The target is a Rieske domain-containing protein from Gammaproteobacteria.

Target sequence: MSDKLISTELPVQKNPNESSLEDGWHKVATSDAIKNGEALQVDNFATQLVVWRGEDGKVRALDLYCKHMGAALSCGEVDGNGIRCPFHAWKWNEEGNCDDIPYAKKIPTKAVTRSWQVKEESNDIMVMLQKA

Starting binder sequence: SETKFVRDLKKITREAVKEIKIEGKDPEEAAKKYREEFKELLKKVDKKDPKNLAILKRQRDFLKEWKEEFKKYQPEIAKIIEEEEKDVEEILAQ

The two are predicted to dock like this:
Amino acid sequence: MSDKLISTELPVQKNPNESSLEDGWHKVATSDAIKNGEALQVDNFATQLVVWRGEDGKVRALDLYCKHMGAALSCGEVDGNGIRCPFHAWKWNEEGNCDDIPYAKKIPTKAVTRSWQVKEESNDIMVMLQKA
Amino acid sequence: SETKFVRDLKKITREAVKEIKIEGKDPEEAAKKYREEFKELLKKVDKKDPKNLAILKRQRDFLKEWKEEFKKYQPEIAKIIEEEEKDVEEILAQ
Repeated sequence: MSDKLISTELPVQKNPNESSLEDGWHKVATSDAIKNGEALQVDNFATQLVVWRGEDGKVRALDLYCKHMGAALSCGEVDGNGIRCPFHAWKWNEEGNCDDIPYAKKIPTKAVTRSWQVKEESNDIMVMLQKA
Repeated sequence: SETKFVRDLKKITREAVKEIKIEGKDPEEAAKKYREEFKELLKKVDKKDPKNLAILKRQRDFLKEWKEEFKKYQPEIAKIIEEEEKDVEEILAQ
């Protein structure tokens, strides 16, 4: 019984090129939805995002799920201006590069995820959609 | 909203980061301790919550992939990741 429910409900990263949203800036949250050091899952965009506010007060956005089906980054923890995956604490910067793995001697070259342009305007957090 | 499993997972992850980055603990020993704490969380996870089940399936898939990557760089860490993968598979099989 339990395996049937599990197999049909696993979330996947949506392909933003398949979205009906038009290119351009889209509001994804209000600024007060995310305090310094907090991360938010965003589902009202062309794809699922993690949006977080670093210690410097800036908002940043990445794909919610790592390129290789890793954890949802919204379940992680903000560390400085980056975000750490809840599974083994990989740190992702705003450019989508992994820049720290606590137990690793070097960072694997394929440890890359997709980043998104973000801005704050009039209490709105906006993310740029640019489809290929 | 996060489940209790995710909150507890963040807590042990934060501790592992502190041990390595602030306290200078040996990374292999910190990874072994993390794995043991993770196994204890798995015993308590509410598998009836579909959020937890989705997370566990992603963890299993992630651990399979990154185990192979770490074999290239740090086989001792790859072995710990393999043990974590088996712990997750065992819970999912229950």

All structures and binding effects here are computed predictions, so experiments might show something different.

## Binder position 73

Tyr73, in helix 3, rests against target Lys106. Does Tyr73 to Glu improve on the reference, meaning the best design so far, initially the starting binder?

No, predicted binding is on a par, and the reference stays. Glu73 forms a salt bridge with that lysine, apparently an even trade for the ring's packing.

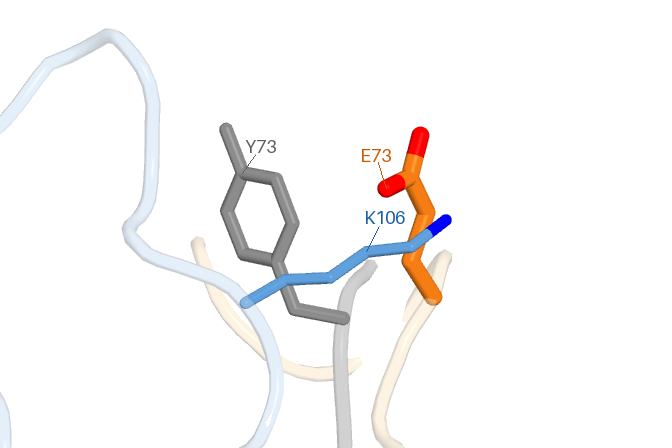
Tyr73 to Glu beside target Lys106, with the old side chain gray, the new orange and target residues blue. Dashes in these pictures mark polar contacts in a single prediction; the text goes by what most predictions agree on, which may be fewer bonds.

## Binder positions 66 and 74

Trp66, in helix 3, touches target Trp90 and Pro108, while the binder's loop residue Gln74 hydrogen-bonds to the target backbone at Tyr103 and Lys105. Do Trp66 to Phe and Gln74 to Ile make a weaker or stronger partner?

Weaker, the prediction suggests. Phe66 meets target His68 instead, and Ile74 meets target Trp90. Isoleucine's side chain cannot hydrogen-bond, though the smaller ring may also be responsible.

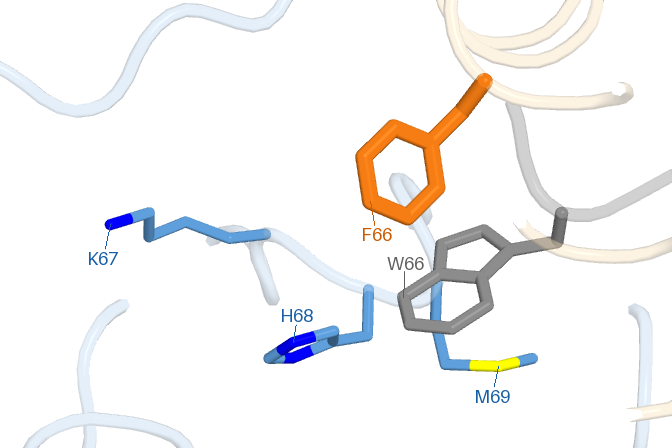
Trp66 to Phe near target Lys67, His68 and Met69.

## Binder positions 66 and 77

Ile77, in helix 4, leans on target Tyr103, and Trp66 on target Trp90 and Pro108. Any binding penalty from Trp66 to Phe with Ile77 to Ala?

Yes, a predicted penalty. Phe66 keeps target Trp90 but loses the proline, while Ala77 still reaches the tyrosine. Both side chains shrink, so either may loosen the packing.

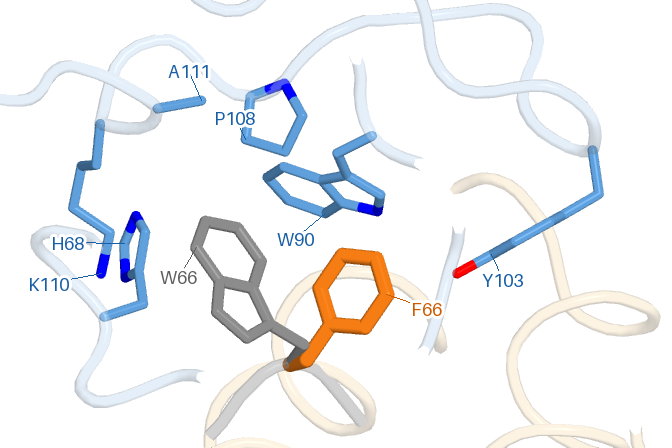
Trp66 to Phe among target His68, Trp90 and Pro108.

## Binder positions 9, 70 and 74

Leu9, in helix 1, contacts target Pro86 and Phe87. Phe70, in helix 3, contacts target Tyr103 and Ala104, where binder Gln74 holds the backbone. Do Leu9 to Trp, Phe70 to Arg and Gln74 to Asp help or harm?

They harm predicted binding. No reliable pose emerges, so contacts cannot explain why, though new charges beside nonpolar surface are a plausible cause.

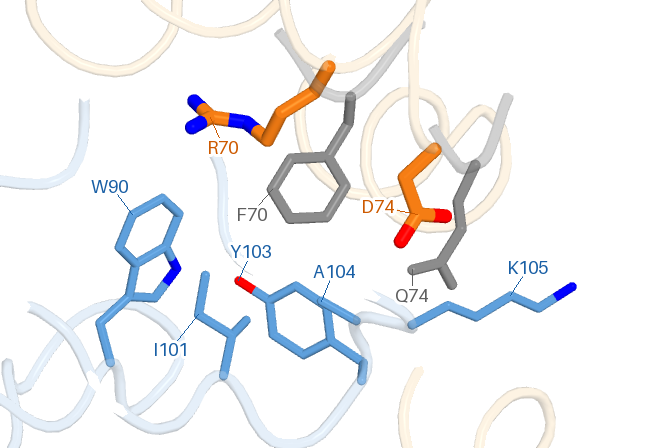
Gln74 to Asp and Phe70 to Arg, overlaid on the reference pose near target Trp90, Tyr103 and Lys105.

## Binder positions 53 and 57

In helix 3, Leu53 has no lasting target contact and Lys57 touches target Leu10. Would Leu53 to Val and Lys57 to Met be worth keeping?

Not especially; computed binding barely changes. Met57 touches the same leucine, probably doing what lysine's hydrocarbon stem already does.

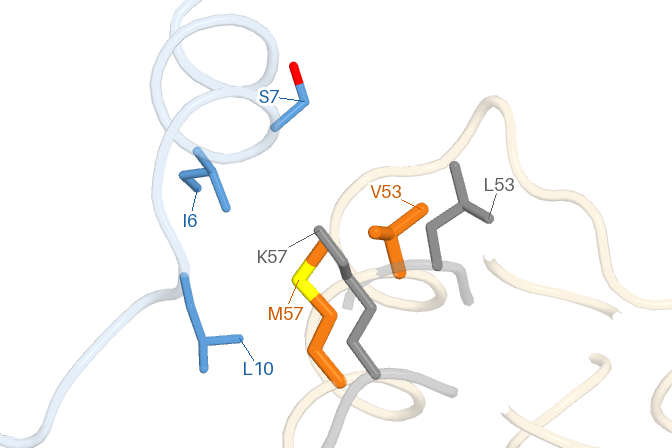
Lys57 to Met and Leu53 to Val, with target Ile6, Ser7 and Leu10.

## Binder positions 63 and 69

Also in helix 3, Leu63 grazes target His68 and Glu69 forms a salt bridge with target Lys110. Does the candidate with Leu63 to Val and Glu69 to Lys improve on the reference?

No, predicted binding declines sharply, and the pose is uncertain. Repulsion between the lysines is a likely reason, but the valine's effect cannot be separated out.

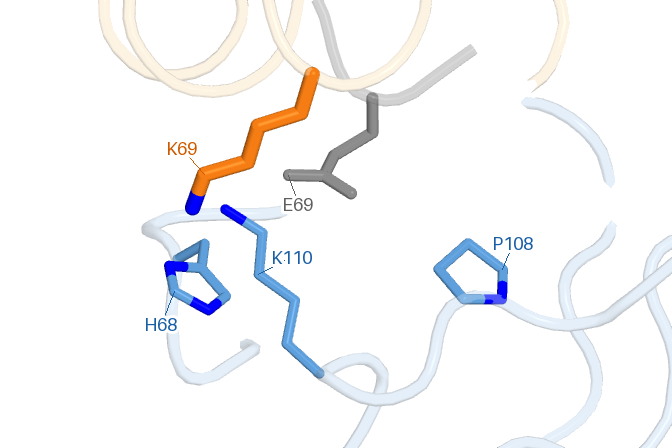
Glu69 to Lys, overlaid on the reference pose near target His68, Pro108 and Lys110.

## Binder position 70

Phe70 lies against target Tyr103 and Ala104. Is the Phe70 to His candidate a weaker or stronger partner?

Far weaker, according to the prediction, with no dependable pose. This lone change suggests that the patch prefers a hydrophobic side chain to histidine's smaller, more polar ring.

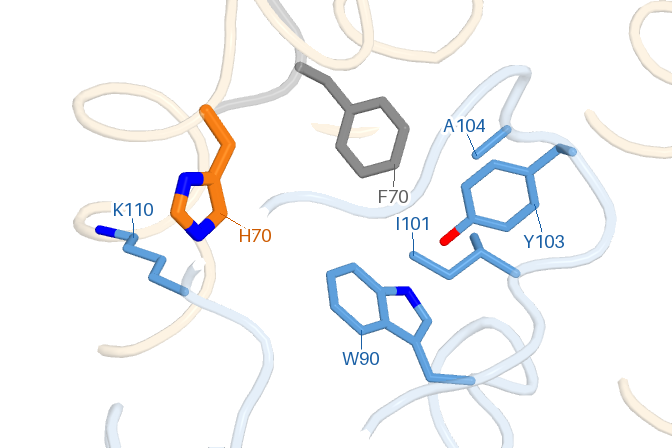
Phe70 to His, overlaid on the reference pose near target Trp90, Tyr103 and Ala104.

## Binder position 59

Gln59, in helix 3, sits against target Phe87. Any binding penalty from Gln59 to Met?

None is predicted, and no bonus either. Met59 keeps that contact and adds target Met69, so extra packing here seems to matter little.

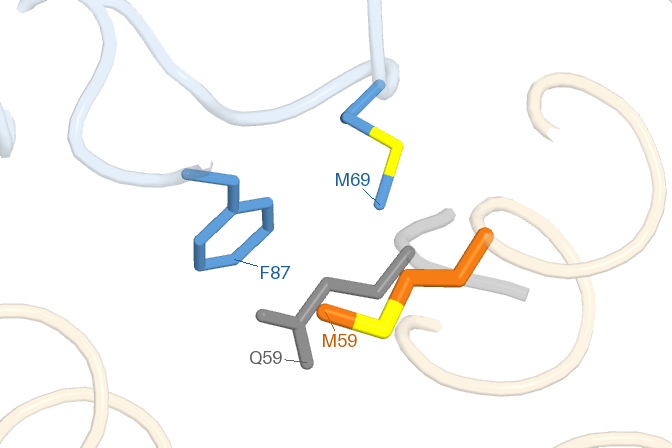
Gln59 to Met with target Met69 and Phe87.

## Binder positions 66, 70 and 73

Trp66 touches target Trp90 and Pro108, Phe70 target Tyr103 and Ala104, and Tyr73 target Lys106. Do Trp66 to Tyr, Phe70 to Leu and Tyr73 to Glu help or harm?

They harm modelled binding. The pose shifts: Tyr66 only brushes target Lys67, Leu70 meets target Pro108, and Glu73 hydrogen-bonds to target Thr109. Since Glu73 alone is neutral, suspicion falls on the smaller side chains at 66 and 70.

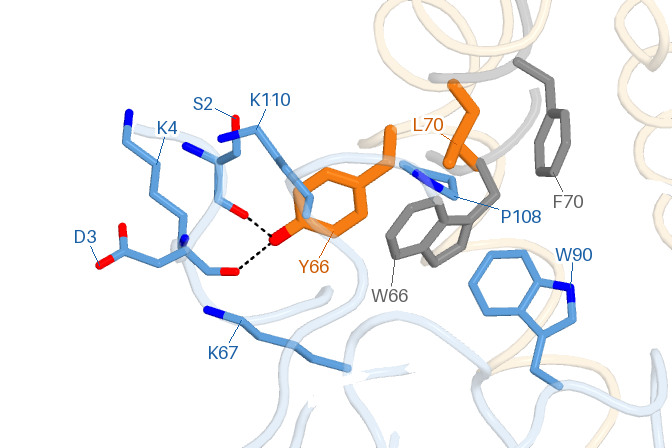
Trp66 to Tyr and Phe70 to Leu, with target Lys67, Trp90 and Pro108.

## Binder positions 14 and 73

Arg14, in helix 1, forms a salt bridge with target Glu77, and Tyr73 rests on target Lys106. Would Arg14 to Leu and Tyr73 to Glu be worth adopting?

Not especially; predicted binding hardly moves. Leu14 still touches target Glu77, and Glu73 again pairs with the lysine. The arginine's bridge seems dispensable here.

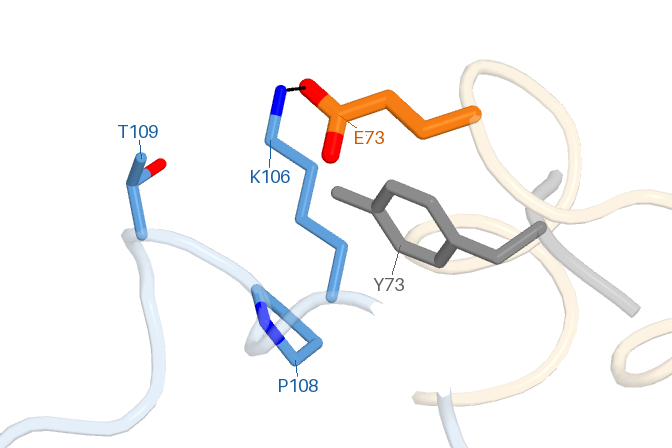
Tyr73 to Glu near target Lys106, Pro108 and Thr109.

## Binder position 81

Ile81, in helix 4, makes no consistent target contact. Does Ile81 to Tyr improve on the reference, still the starting binder?

Yes, predicted binding improves, and this candidate becomes the reference. Tyr81 nestles against target His68, Met69 and Tyr103, hydrogen-bonding to the histidine and tyrosine. Its longer, hydroxyl-tipped side chain probably spans a gap that isoleucine cannot.

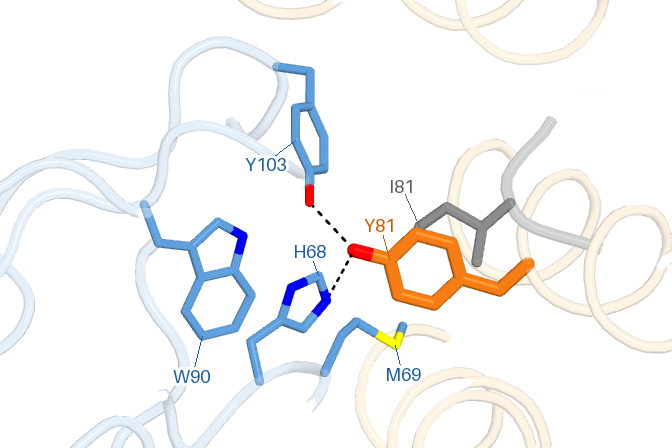
Ile81 to Tyr among target His68, Met69, Trp90 and Tyr103.

## Binder positions 2, 54 and 81

Glu2, in a loop, skims target Cys75; Ala54, in helix 3, touches target Glu9; and Tyr81 hydrogen-bonds to target His68 and Tyr103. Do Glu2 to Ile, Ala54 to Leu and Tyr81 to Val make a weaker or stronger partner?

Much weaker, the model suggests. Ile2 meets target Cys75 and Leu54 target Leu10, but Val81 has no stable contact. Losing the tyrosine's reach likely contributes, although the other changes may share the blame.

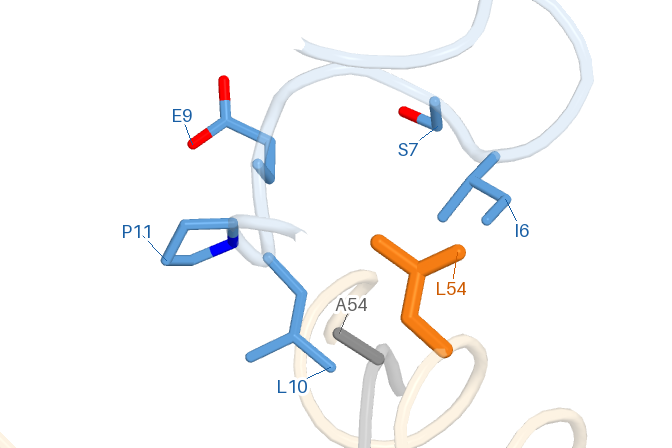
Ala54 to Leu near target Glu9, Leu10 and Pro11.

## Binder positions 9, 28 and 31

Leu9 contacts target Phe87. In helix 2, Glu28 has no regular target contact and Ala31 just reaches target Tyr103. Any penalty from Leu9 to Ser, Glu28 to Ile and Ala31 to Leu?

None; the prediction is a bonus, and all three enter the reference. Ser9 keeps target Phe87, while Ile28 brushes target Tyr103 and binder Leu31 presses against it. Better hydrophobic cover of that ring may explain the gain, but no change is tested alone.

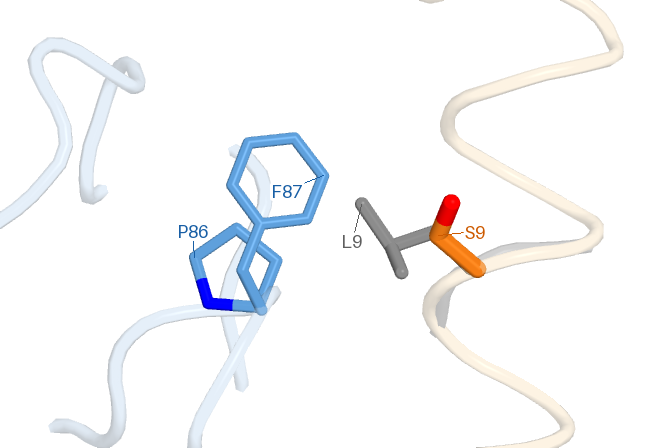
Leu9 to Ser beside target Pro86 and Phe87.

## Binder positions 16 and 92

Neither Ala16, in helix 1, nor Leu92, in helix 4, steadily touches the target. Do Ala16 to Leu and Leu92 to Met help or harm?

They help predicted binding, and both join the reference. Leu16 reaches target His88 and Tyr103, while Met92 stays off the interface. That makes leucine's added bulk against those rings the likelier, though unproven, cause.

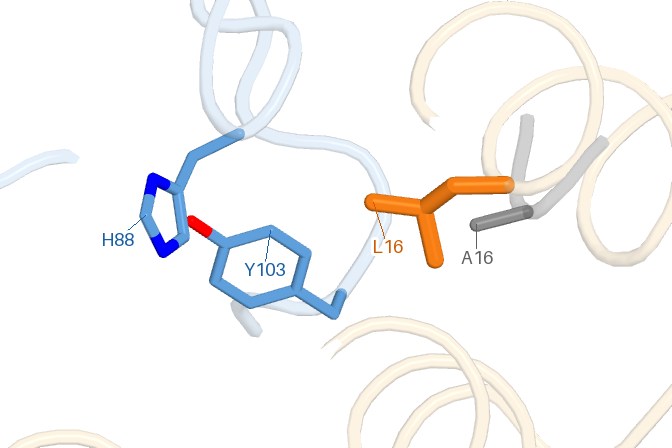
Ala16 to Leu with target His88 and Tyr103.

## Binder position 57

Lys57 now only grazes target Thr8. Would Lys57 to Thr be worth keeping?

Not especially; expected binding is about the same, and the reference stands. Thr57 makes no lasting target contact, consistent with a tolerant position at the rim.

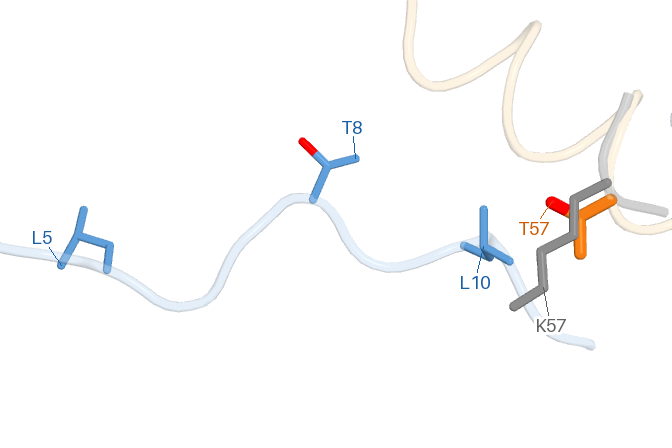
Lys57 to Thr near target Leu5, Thr8 and Leu10.

## Binder position 31

Leu31 presses against target Tyr103. Does Leu31 to Asp improve on the reference?

No, predicted binding falls steeply, so leucine stays. Asp31 still touches the tyrosine, and new hydrogen bonds appear elsewhere, though binder Tyr81 loses one to target Trp90. Since small, neutral alanine is tolerated in earlier references, the likely cost is burying a charge against the ring.

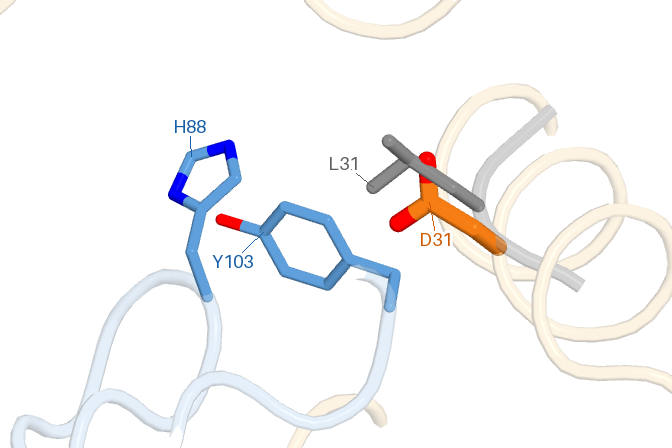
Leu31 to Asp beside target His88 and Tyr103.

## The resulting design

The best design carries Leu9 to Ser, Ala16 to Leu, Glu28 to Ile, Ala31 to Leu, Ile81 to Tyr and Leu92 to Met, and is predicted to bind far better than the start.

Its sequence: SETKFVRDSKKITRELVKEIKIEGKDPIEALKKYREEFKELLKKVDKKDPKNLAILKRQRDFLKEWKEEFKKYQPEIAKIYEEEEKDVEEIMAQ

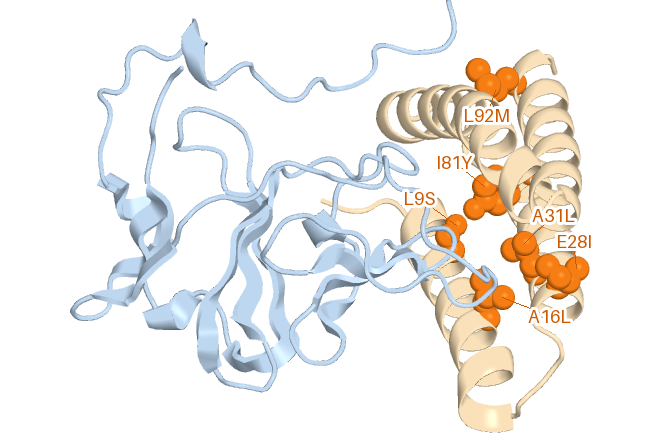
The whole final complex, with the target pale blue, the binder pale orange and side chains that differ from the start as orange spheres.

What does this target want from a binder? The predictions favor surrounding target Tyr103 and His88 with hydrophobic and aromatic side chains. On the binder, that means tyrosine at 81 for reach and hydrogen bonds, leucine at 31, and probably leucine at 16. They also favor keeping binder Phe70 and, on the weaker evidence of combined changes, bulky Trp66 and Ile77, acidic Glu69 opposite target Lys110, and hydrogen-bonding Gln74 on the binder's loop.

Binder positions 14, 53, 57, 59 and 73 tolerate the substitutions tried, without predicted gain. The predictions disfavor a negative charge at binder position 31 and a polar ring at 70, and less certainly a positive charge at 69 or smaller side chains at 66 and 77.